The starting design is an antibody Fv directed at a head-tail adaptor protein from Alphaproteobacteria.

Target sequence: MNAFAAGINAIFADPNMARAALHRAGGAGDGAPVRVIFRAPDRIANWNEGRFVTDTIFIDVRVSDVAVLSTGDTFEIDGDLFEVRSDPVRDRERLCWAAEVREL

Starting design: VH: EVKLQESGGGLVQPGGSMKLSCVASGFTFSDSRMSWVRQSPEKGLEWVAEIRNKKKNYATHYAESVKGKFIISRDDSKSRLYLQMNSLRAEDTGIYYCVLEILSKLLVHYWGQGTSVTVSS VL: DIQLTQSPAFMAASPGEKVTITCSVSSSVSRHLLHWYQQKSETSPKPWIYGASNLVSGVPVRFSGSGSGTSYSLTISSMEAEDAATYYCQQHDRYPITFGGGTKLEIK

Structure prediction before any mutation:
Amino acid sequence: MNAFAAGINAIFADPNMARAALHRAGGAGDGAPVRVIFRAPDRIANWNEGRFVTDTIFIDVRVSDVAVLSTGDTFEIDGDLFEVRSDPVRDRERLCWAAEVREL
Amino acid sequence: EVKLQESGGGLVQPGGSMKLSCVASGFTFSDSRMSWVRQSPEKGLEWVAEIRNKKKNYATHYAESVKGKFIISRDDSKSRLYLQMNSLRAEDTGIYYCVLEILSKLLVHYWGQGTSVTVSS
Amino acid sequence: DIQLTQSPAFMAASPGEKVTITCSVSSSVSRHLLHWYQQKSETSPKPWIYGASNLVSGVPVRFSGSGSGTSYSLTISSMEAEDAATYYCQQHDRYPITFGGGTKLEIK
């Protein structure tokens, strides 16, 4: 296991960095327990005297925990349900999925 | 088992007001997402309003036809859902149902028996 | 507003016949938030199928649901007399929450 993979595993094990979740392929079944990083968007961003607000929520999950992540998959976190909205992308080392989600 | 019981319906004159109540049991009401739905022969099933739980800051949403007239509210300590209906019109006539919305692994909507509201001119 | 159009509005089926009821949705919705209800005379609607395809506990296995996006269906593999009822689809993906107009199913 290289140092980069060990670092990723440590981040997902950290209770301050990652949260417990249930992953359901296609939203079906009882779900598989996984650890995720839940990323909240900026509430407000100023830009050329203008303002815009982004509500985009992202979830990161290790490929070792979820080999295939697809649109329509769901994550359950603390009783809240989130649906993968667009095709997930893998990071540079292909160790994690990053997915845009929508709260259901 | 989930139980929802509506009350407070009846006959009311146009322009009048009425408050519906729903008593809930068999689930953790304070975690619930609750709504009102009405049914009439003319319009069928029509969603009226929804209220979220404390975690969601008790956020509310209304059908356009009732916005500004109806107020949904809840009392978590009593496990009760309410609908204050003002400026009632004949088109508000129908059976009003209290509805529990469950989105987790129970993704099932439970309905009460309904309470009848008649706005008669 | 998302319109749900059910077809047919009315039908009758003999015992043992396969029945298919459709729900056409004017814009794509998440299948997780597409539900079916059964309503019999003088009773409230009962949850029947949730998330397009999951049977509510106690619903006979002869019922099934399928679909995604804009097209959904409820199927009864073999009609029984107790299945005579009105069936409604509902979407809960976007406000305002909307229902189909219903399909009244009678036994022949």

Numbering runs sequentially along each chain. Binder residues are marked heavy or light, and all others are the target's. Every structure and outcome here is computed, with no experimental confirmation.

Heavy K55 and K56 form salt bridges with D80, heavy K56 also reaches E103, and heavy S104 hydrogen-bonds to E76. Light CDR1 lies against G72, T74, E83 and L104, while light D93 pairs with R102. Each step mutates the working design, the best so far, and is compared with it.

Is heavy L103→V + light S30→G expected to increase affinity? Heavy L103, in CDR3, only grazes L81, and light S30 hydrogen-bonds to E83. Yes, an increase is expected, and this becomes the working design. Valine packs against E76 and L81, while glycine makes no lasting contact. Heavy R33 gains a hydrogen bond to the L104 backbone and heavy R52 a salt bridge with D80. The loops may sit better, but this step cannot apportion the credit.

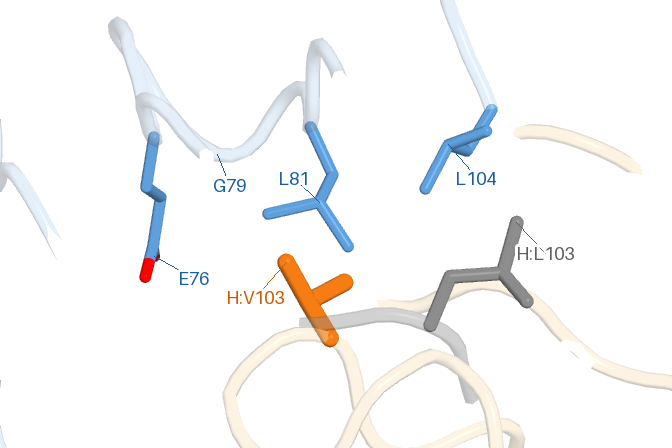
Heavy L103→V beside E76, G79, L81 and L104, with the old side chain gray, the new one orange and target residues blue. Dashes in these pictures mark polar contacts in a single prediction; a bond that most other predictions lack is treated as absent in the text.

Would you keep the heavy R33→I variant or drop it? This CDR1 arginine hydrogen-bonds to the L104 backbone. Drop it; predicted binding suffers greatly. No reliable pose emerges, plausibly because isoleucine's side chain cannot donate that bond.

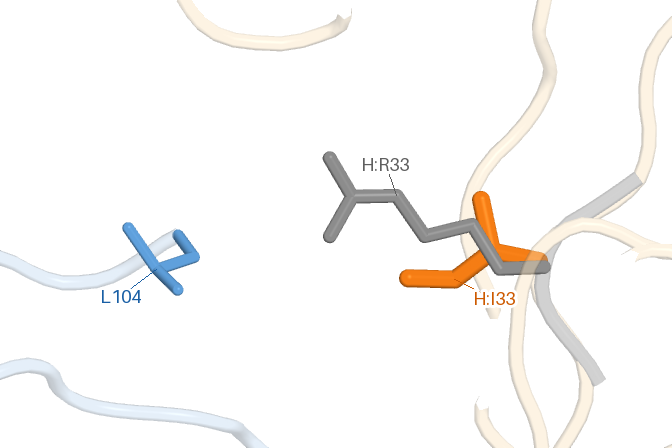
Heavy R33→I near L104, with the variant laid onto the earlier pose.

Gain, loss or no change from heavy K56→N + heavy L107→K? Heavy K56, in CDR2, bridges D80 and E103, and heavy L107, in CDR3, rests on L104. A large predicted loss. The complex cannot be placed with confidence. Removing a charge from an acidic patch or adding one beside a leucine could each be responsible.

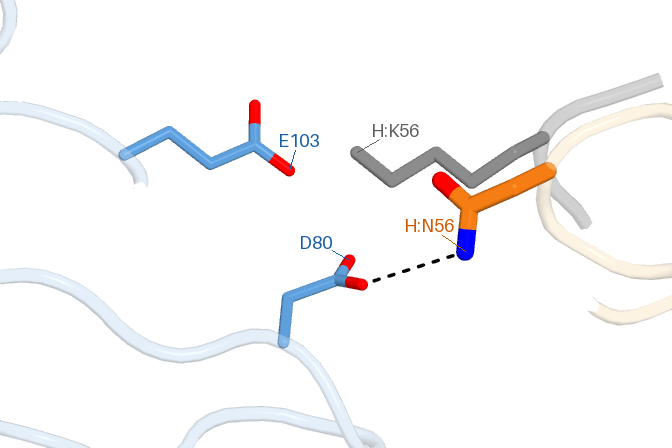
Heavy K56→N near D80 and E103.

Should I prioritize light L33→H when choosing which binders to make? This CDR1 leucine packs against L104. No particular reason; predicted binding is about unchanged, so leucine stays. Histidine keeps the packing, and both it and light H32 hydrogen-bond to E83. Exposed hydrogen bonds may add little because water competes for them.

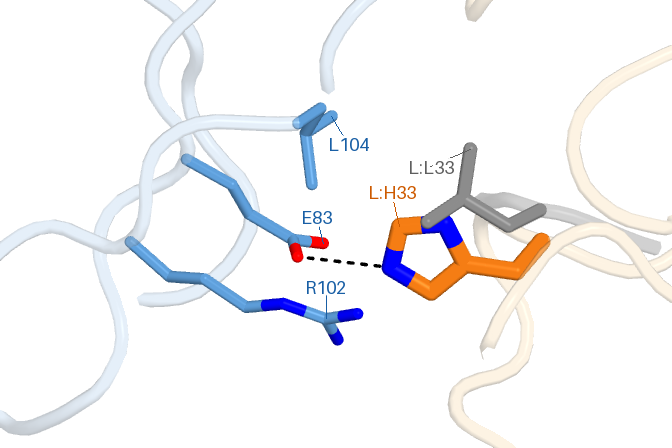
Light L33→H with E83, R102 and L104.

Where does heavy K55→S + light Y50→V stand relative to the working design? Heavy K55, in CDR2, pairs with D78 and D80 but lies near the positive R19; light Y50, in the framework, brushes G29. Behind it, by prediction. Serine hardly reaches D80, and valine has no stable contact. The lost salt bridges are the likelier cause, though neither mutation is tested alone.

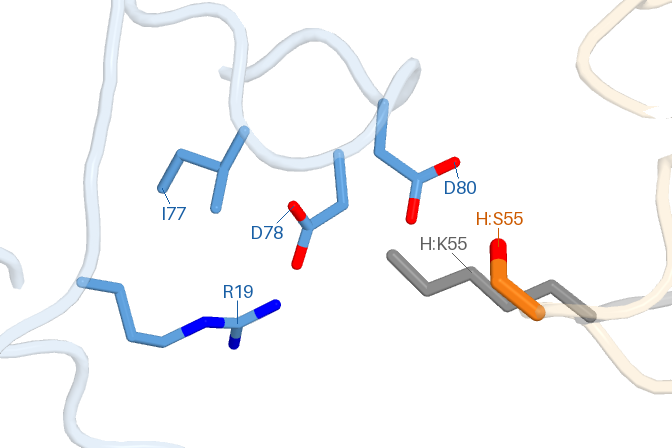
Heavy K55→S with R19, I77, D78 and D80.

Is heavy V103→L expected to increase affinity? The valine packs against E76 and L81. No; a decrease is expected. Leucine keeps both contacts and adds G79, but heavy R52 loses D80. This reversal isolates a benefit of valine, whose compactness may let neighboring loops settle closer.

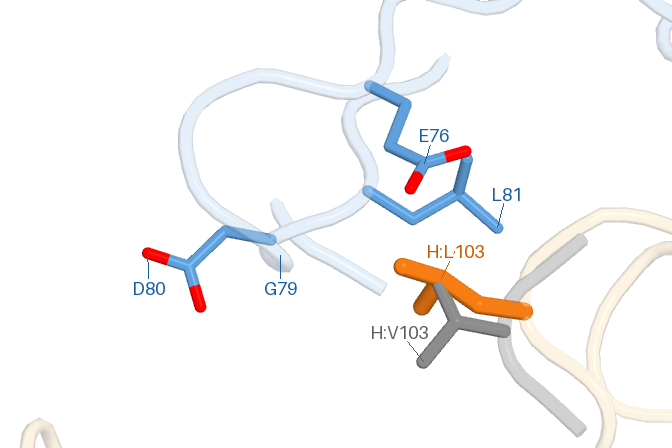
Heavy V103→L with E76, G79, D80 and L81.

Would you keep or drop light H32→L? This CDR1 histidine lies against G26, G72 and E83 and hydrogen-bonds to the G72 backbone. Drop it; modelled binding suffers. Leucine retains only E83, and the pose shifts, costing heavy R33 and R52 their bonds and bringing heavy K105 near the like-charged R24. Leucine's shape seems a poor fit here.

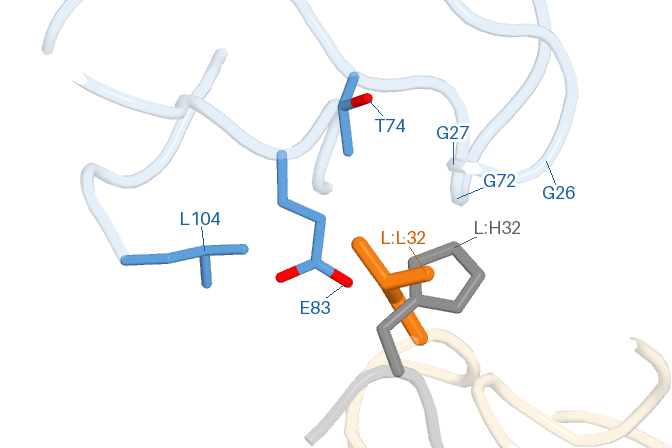
Light H32→L with G26, G72, T74 and E83.

Gain, loss or no change from light L33→R + light D93→N? Light L33 touches L104, and light D93, in CDR3, holds R102 by a salt bridge and a backbone hydrogen bond. A predicted loss. Arginine pairs with E83 but sits close to R102, while asparagine offers R102 only hydrogen bonds. Repulsion and the missing charge pair may outweigh the new bridge.

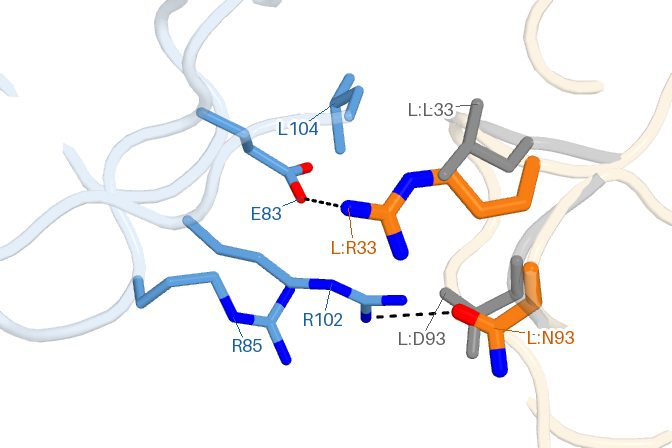
Light L33→R + light D93→N with E83, R85, R102 and L104.

Should I prioritize heavy R33→K + heavy R52→E? Heavy R33 bonds to the L104 backbone, and heavy R52, in CDR2, pairs with D80. No, deprioritize it; predicted binding falls steeply. No trustworthy pose is found. Glutamate would probably repel D80, and lysine may not reproduce arginine's hydrogen bond.

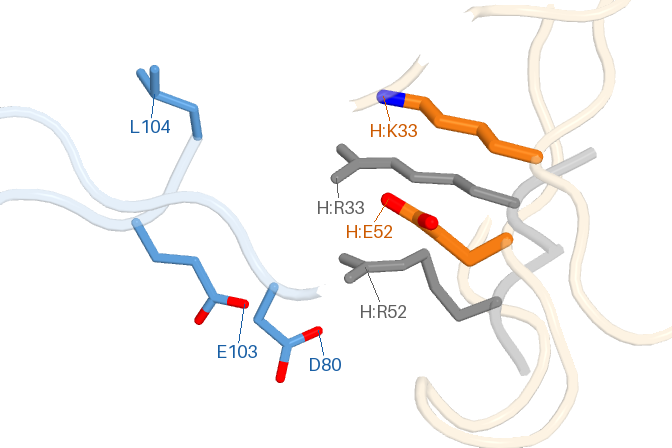
Heavy R33→K + heavy R52→E near D80, E103 and L104.

Where does heavy V108→I + light H32→Y stand against the working design? Heavy V108, in CDR3, has no lasting target contact, and light H32 touches G26, G72 and E83. Far behind in the prediction. Isoleucine also stays clear, while tyrosine lies along G26, G27 and A28 instead. Heavy V103 loses E76 and heavy L107 loses L104, suggesting that the larger ring may disturb the fit.

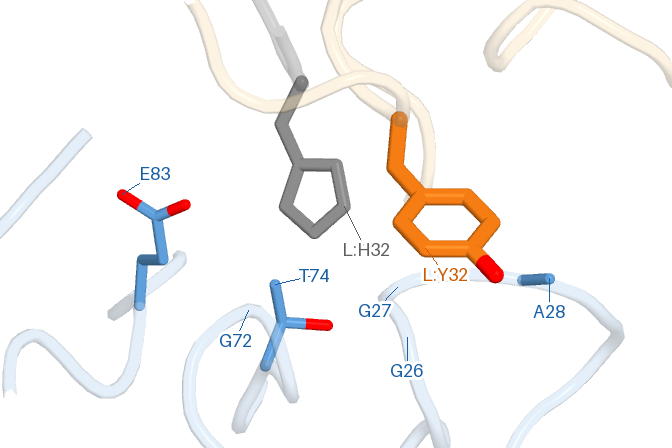
Heavy V108→I + light H32→Y, showing the tyrosine with G26, G27, A28, G72 and E83.

Is light D93→Y expected to increase affinity? The aspartate holds R102 through both charge and backbone. No; a decrease is expected. Tyrosine merely packs against R102, and heavy R52 loses D80. An aromatic ring appears to be a poor substitute for the charge pair.

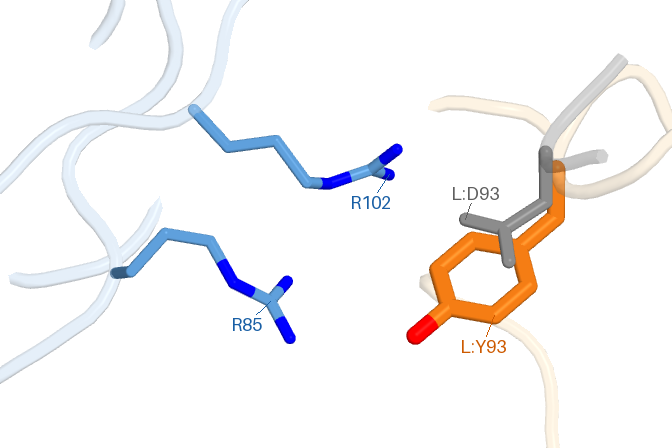
Light D93→Y with R85 and R102.

Would you keep or drop heavy K55→R? The lysine bridges D78 and D80 and bonds to the D78 backbone, close to R19. Keep it; predicted binding improves, making this the working design. Arginine packs against D78 and retains the D80 bridge, while heavy R52 gains E103. The close approach to R19 disappears, which may relieve repulsion.

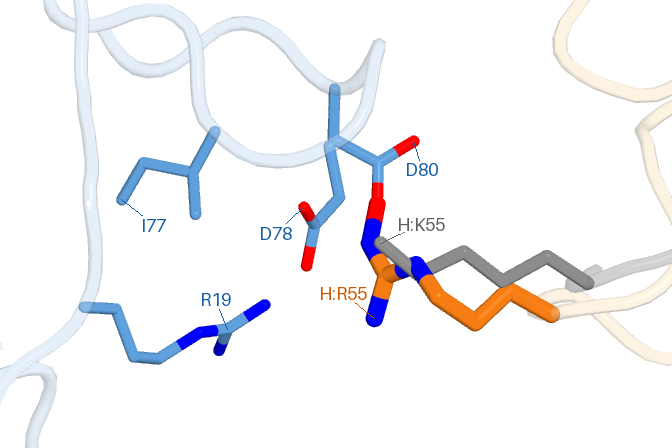
Heavy K55→R with R19, I77, D78 and D80.

Gain, loss or no change from heavy R55→Y? The arginine rests on D78 and pairs with D80. A large computed loss. No dependable pose results, suggesting that this acidic loop needs a positive partner and that bulk cannot replace it.

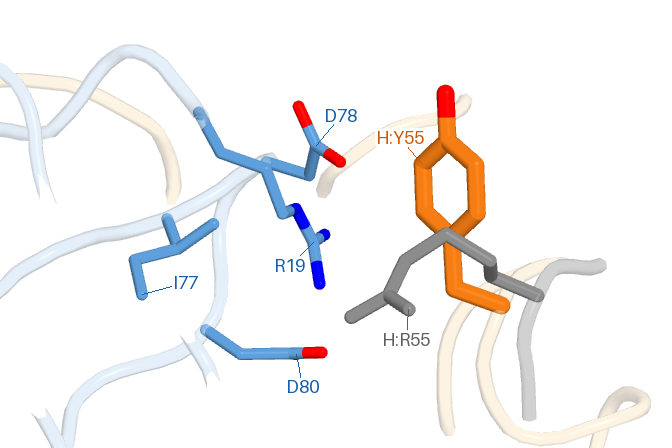
Heavy R55→Y near R19, I77, D78 and D80.

Should I prioritize heavy S104→D + heavy L107→I? In CDR3, heavy S104 now only skims R24, G27, G29 and E76, while heavy L107 packs against L104. No; predicted binding falls sharply. Aspartate grazes R24 and E76, and isoleucine still meets L104, but heavy V103 loses E76 and light H32 its bond to G72. An acid near E76 may be unwelcome, though the altered branching could also matter.

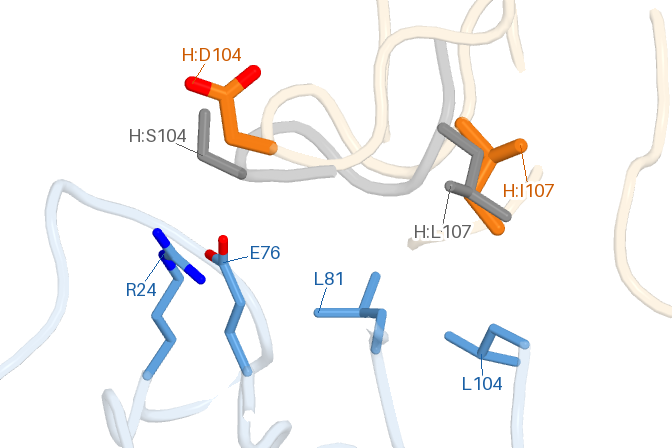
Heavy S104→D + heavy L107→I with R24, E76, L81 and L104.

Where does heavy R55→K + light H32→S stand relative to the working design? Heavy R55 engages D78 and D80; light H32 packs against G72 and E83 and bonds to the G72 backbone. It is predicted to fall far behind. The pose becomes uncertain. Lysine gave a workable complex earlier, so serine, perhaps too small to fill the space, probably adds to the loss.

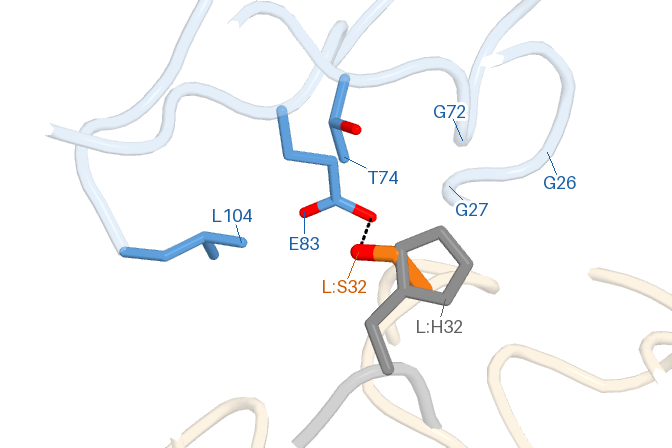
Heavy R55→K + light H32→S, showing the serine near G72, T74 and E83.

Is light H32→I expected to increase affinity? The histidine contacts G72 and E83, with a hydrogen bond to the G72 backbone. Yes, an increase is expected, and this becomes the working design. Isoleucine packs against both without the bond, while heavy R52 loses E103 and heavy R55 its packing on D78. The contacts alone do not explain the gain. Since leucine fared worse, shape probably matters more than hydrophobicity alone.

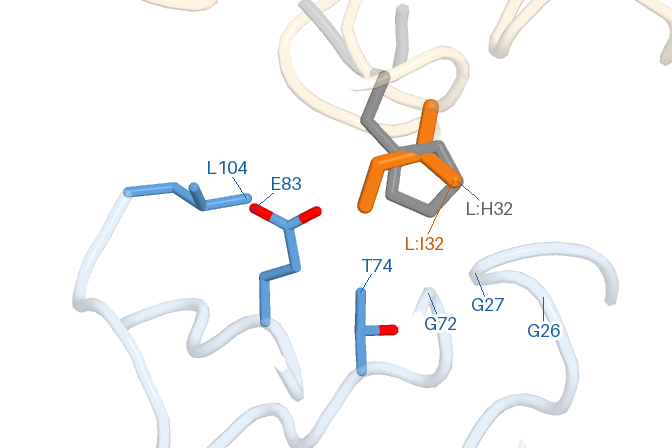
Light H32→I with G72, T74 and E83.

Would you keep or drop heavy L106→I + light D93→W? Heavy L106, in CDR3, lies on G27, and light D93 pairs with R102. Drop it; predicted binding suffers badly. Isoleucine keeps G27 and adds L81, but tryptophan only packs against R102. Heavy R52 loses D80 and light I32 loses G72. The missing salt bridge to R102 probably contributes, as with tyrosine.

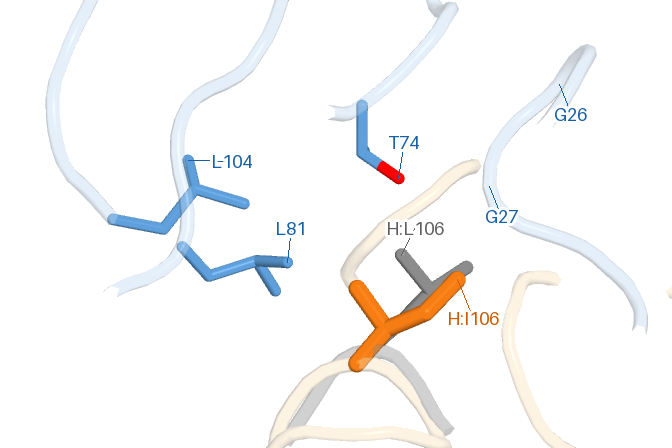
Heavy L106→I + light D93→W, showing the isoleucine with G27, T74 and L81.

Gain, loss or no change from heavy L106→F + heavy L107→A? These leucines pack against G27 and L104, respectively. A large predicted loss. Phenylalanine just brushes D30, alanine makes no stable contact, and heavy R52 and V103 lose D80 and E76. One side chain may be too bulky and the other too short.

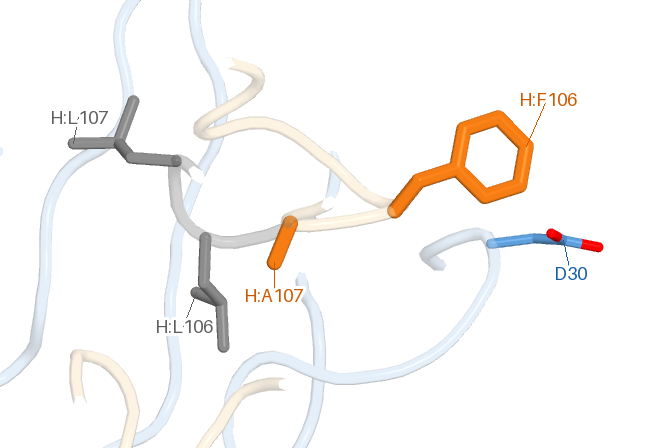
Heavy L106→F + heavy L107→A near D30, with the old binder laid onto the new pose.

The best design overall carries heavy L103→V + heavy K55→R + light S30→G + light H32→I. It is predicted to bind far better than the start, with a confidently modelled interface.

Final design: VH: EVKLQESGGGLVQPGGSMKLSCVASGFTFSDSRMSWVRQSPEKGLEWVAEIRNKRKNYATHYAESVKGKFIISRDDSKSRLYLQMNSLRAEDTGIYYCVLEIVSKLLVHYWGQGTSVTVSS VL: DIQLTQSPAFMAASPGEKVTITCSVSSSVGRILLHWYQQKSETSPKPWIYGASNLVSGVPVRFSGSGSGTSYSLTISSMEAEDAATYYCQQHDRYPITFGGGTKLEIK

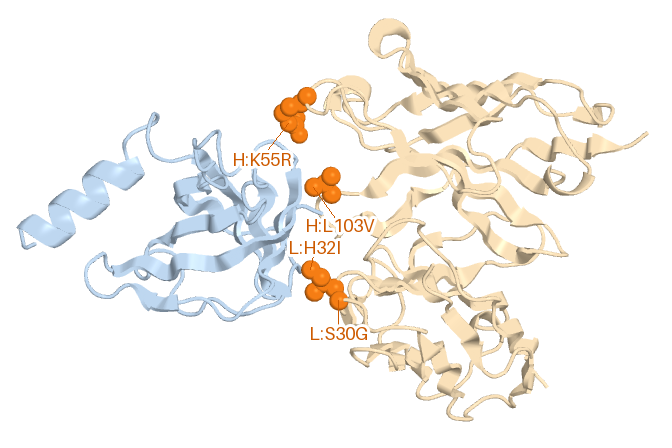
The final complex, with the target pale blue, the binder pale orange and the changed side chains as orange spheres.

The predictions favor positive side chains facing D78, D80 and E103: arginine at heavy 52 and 55, and lysine at heavy 56. They also favor arginine at heavy 33 for the L104 backbone and aspartate at light 93 for R102.

For packing, they favor valine at heavy 103 against E76 and isoleucine at light 32 against G72 and E83, each ahead of leucine. Leucines at heavy 106 and 107 cover G27 and L104, though their support comes only from paired mutations. Light 33 also covers L104 and accepts leucine or histidine.

The predictions argue against removing or reversing the paired charges, replacing them with aromatic rings, or putting leucine at light 32. Less certainly, they disfavor an acid at heavy 104, arginine at light 33, and tyrosine or serine at light 32.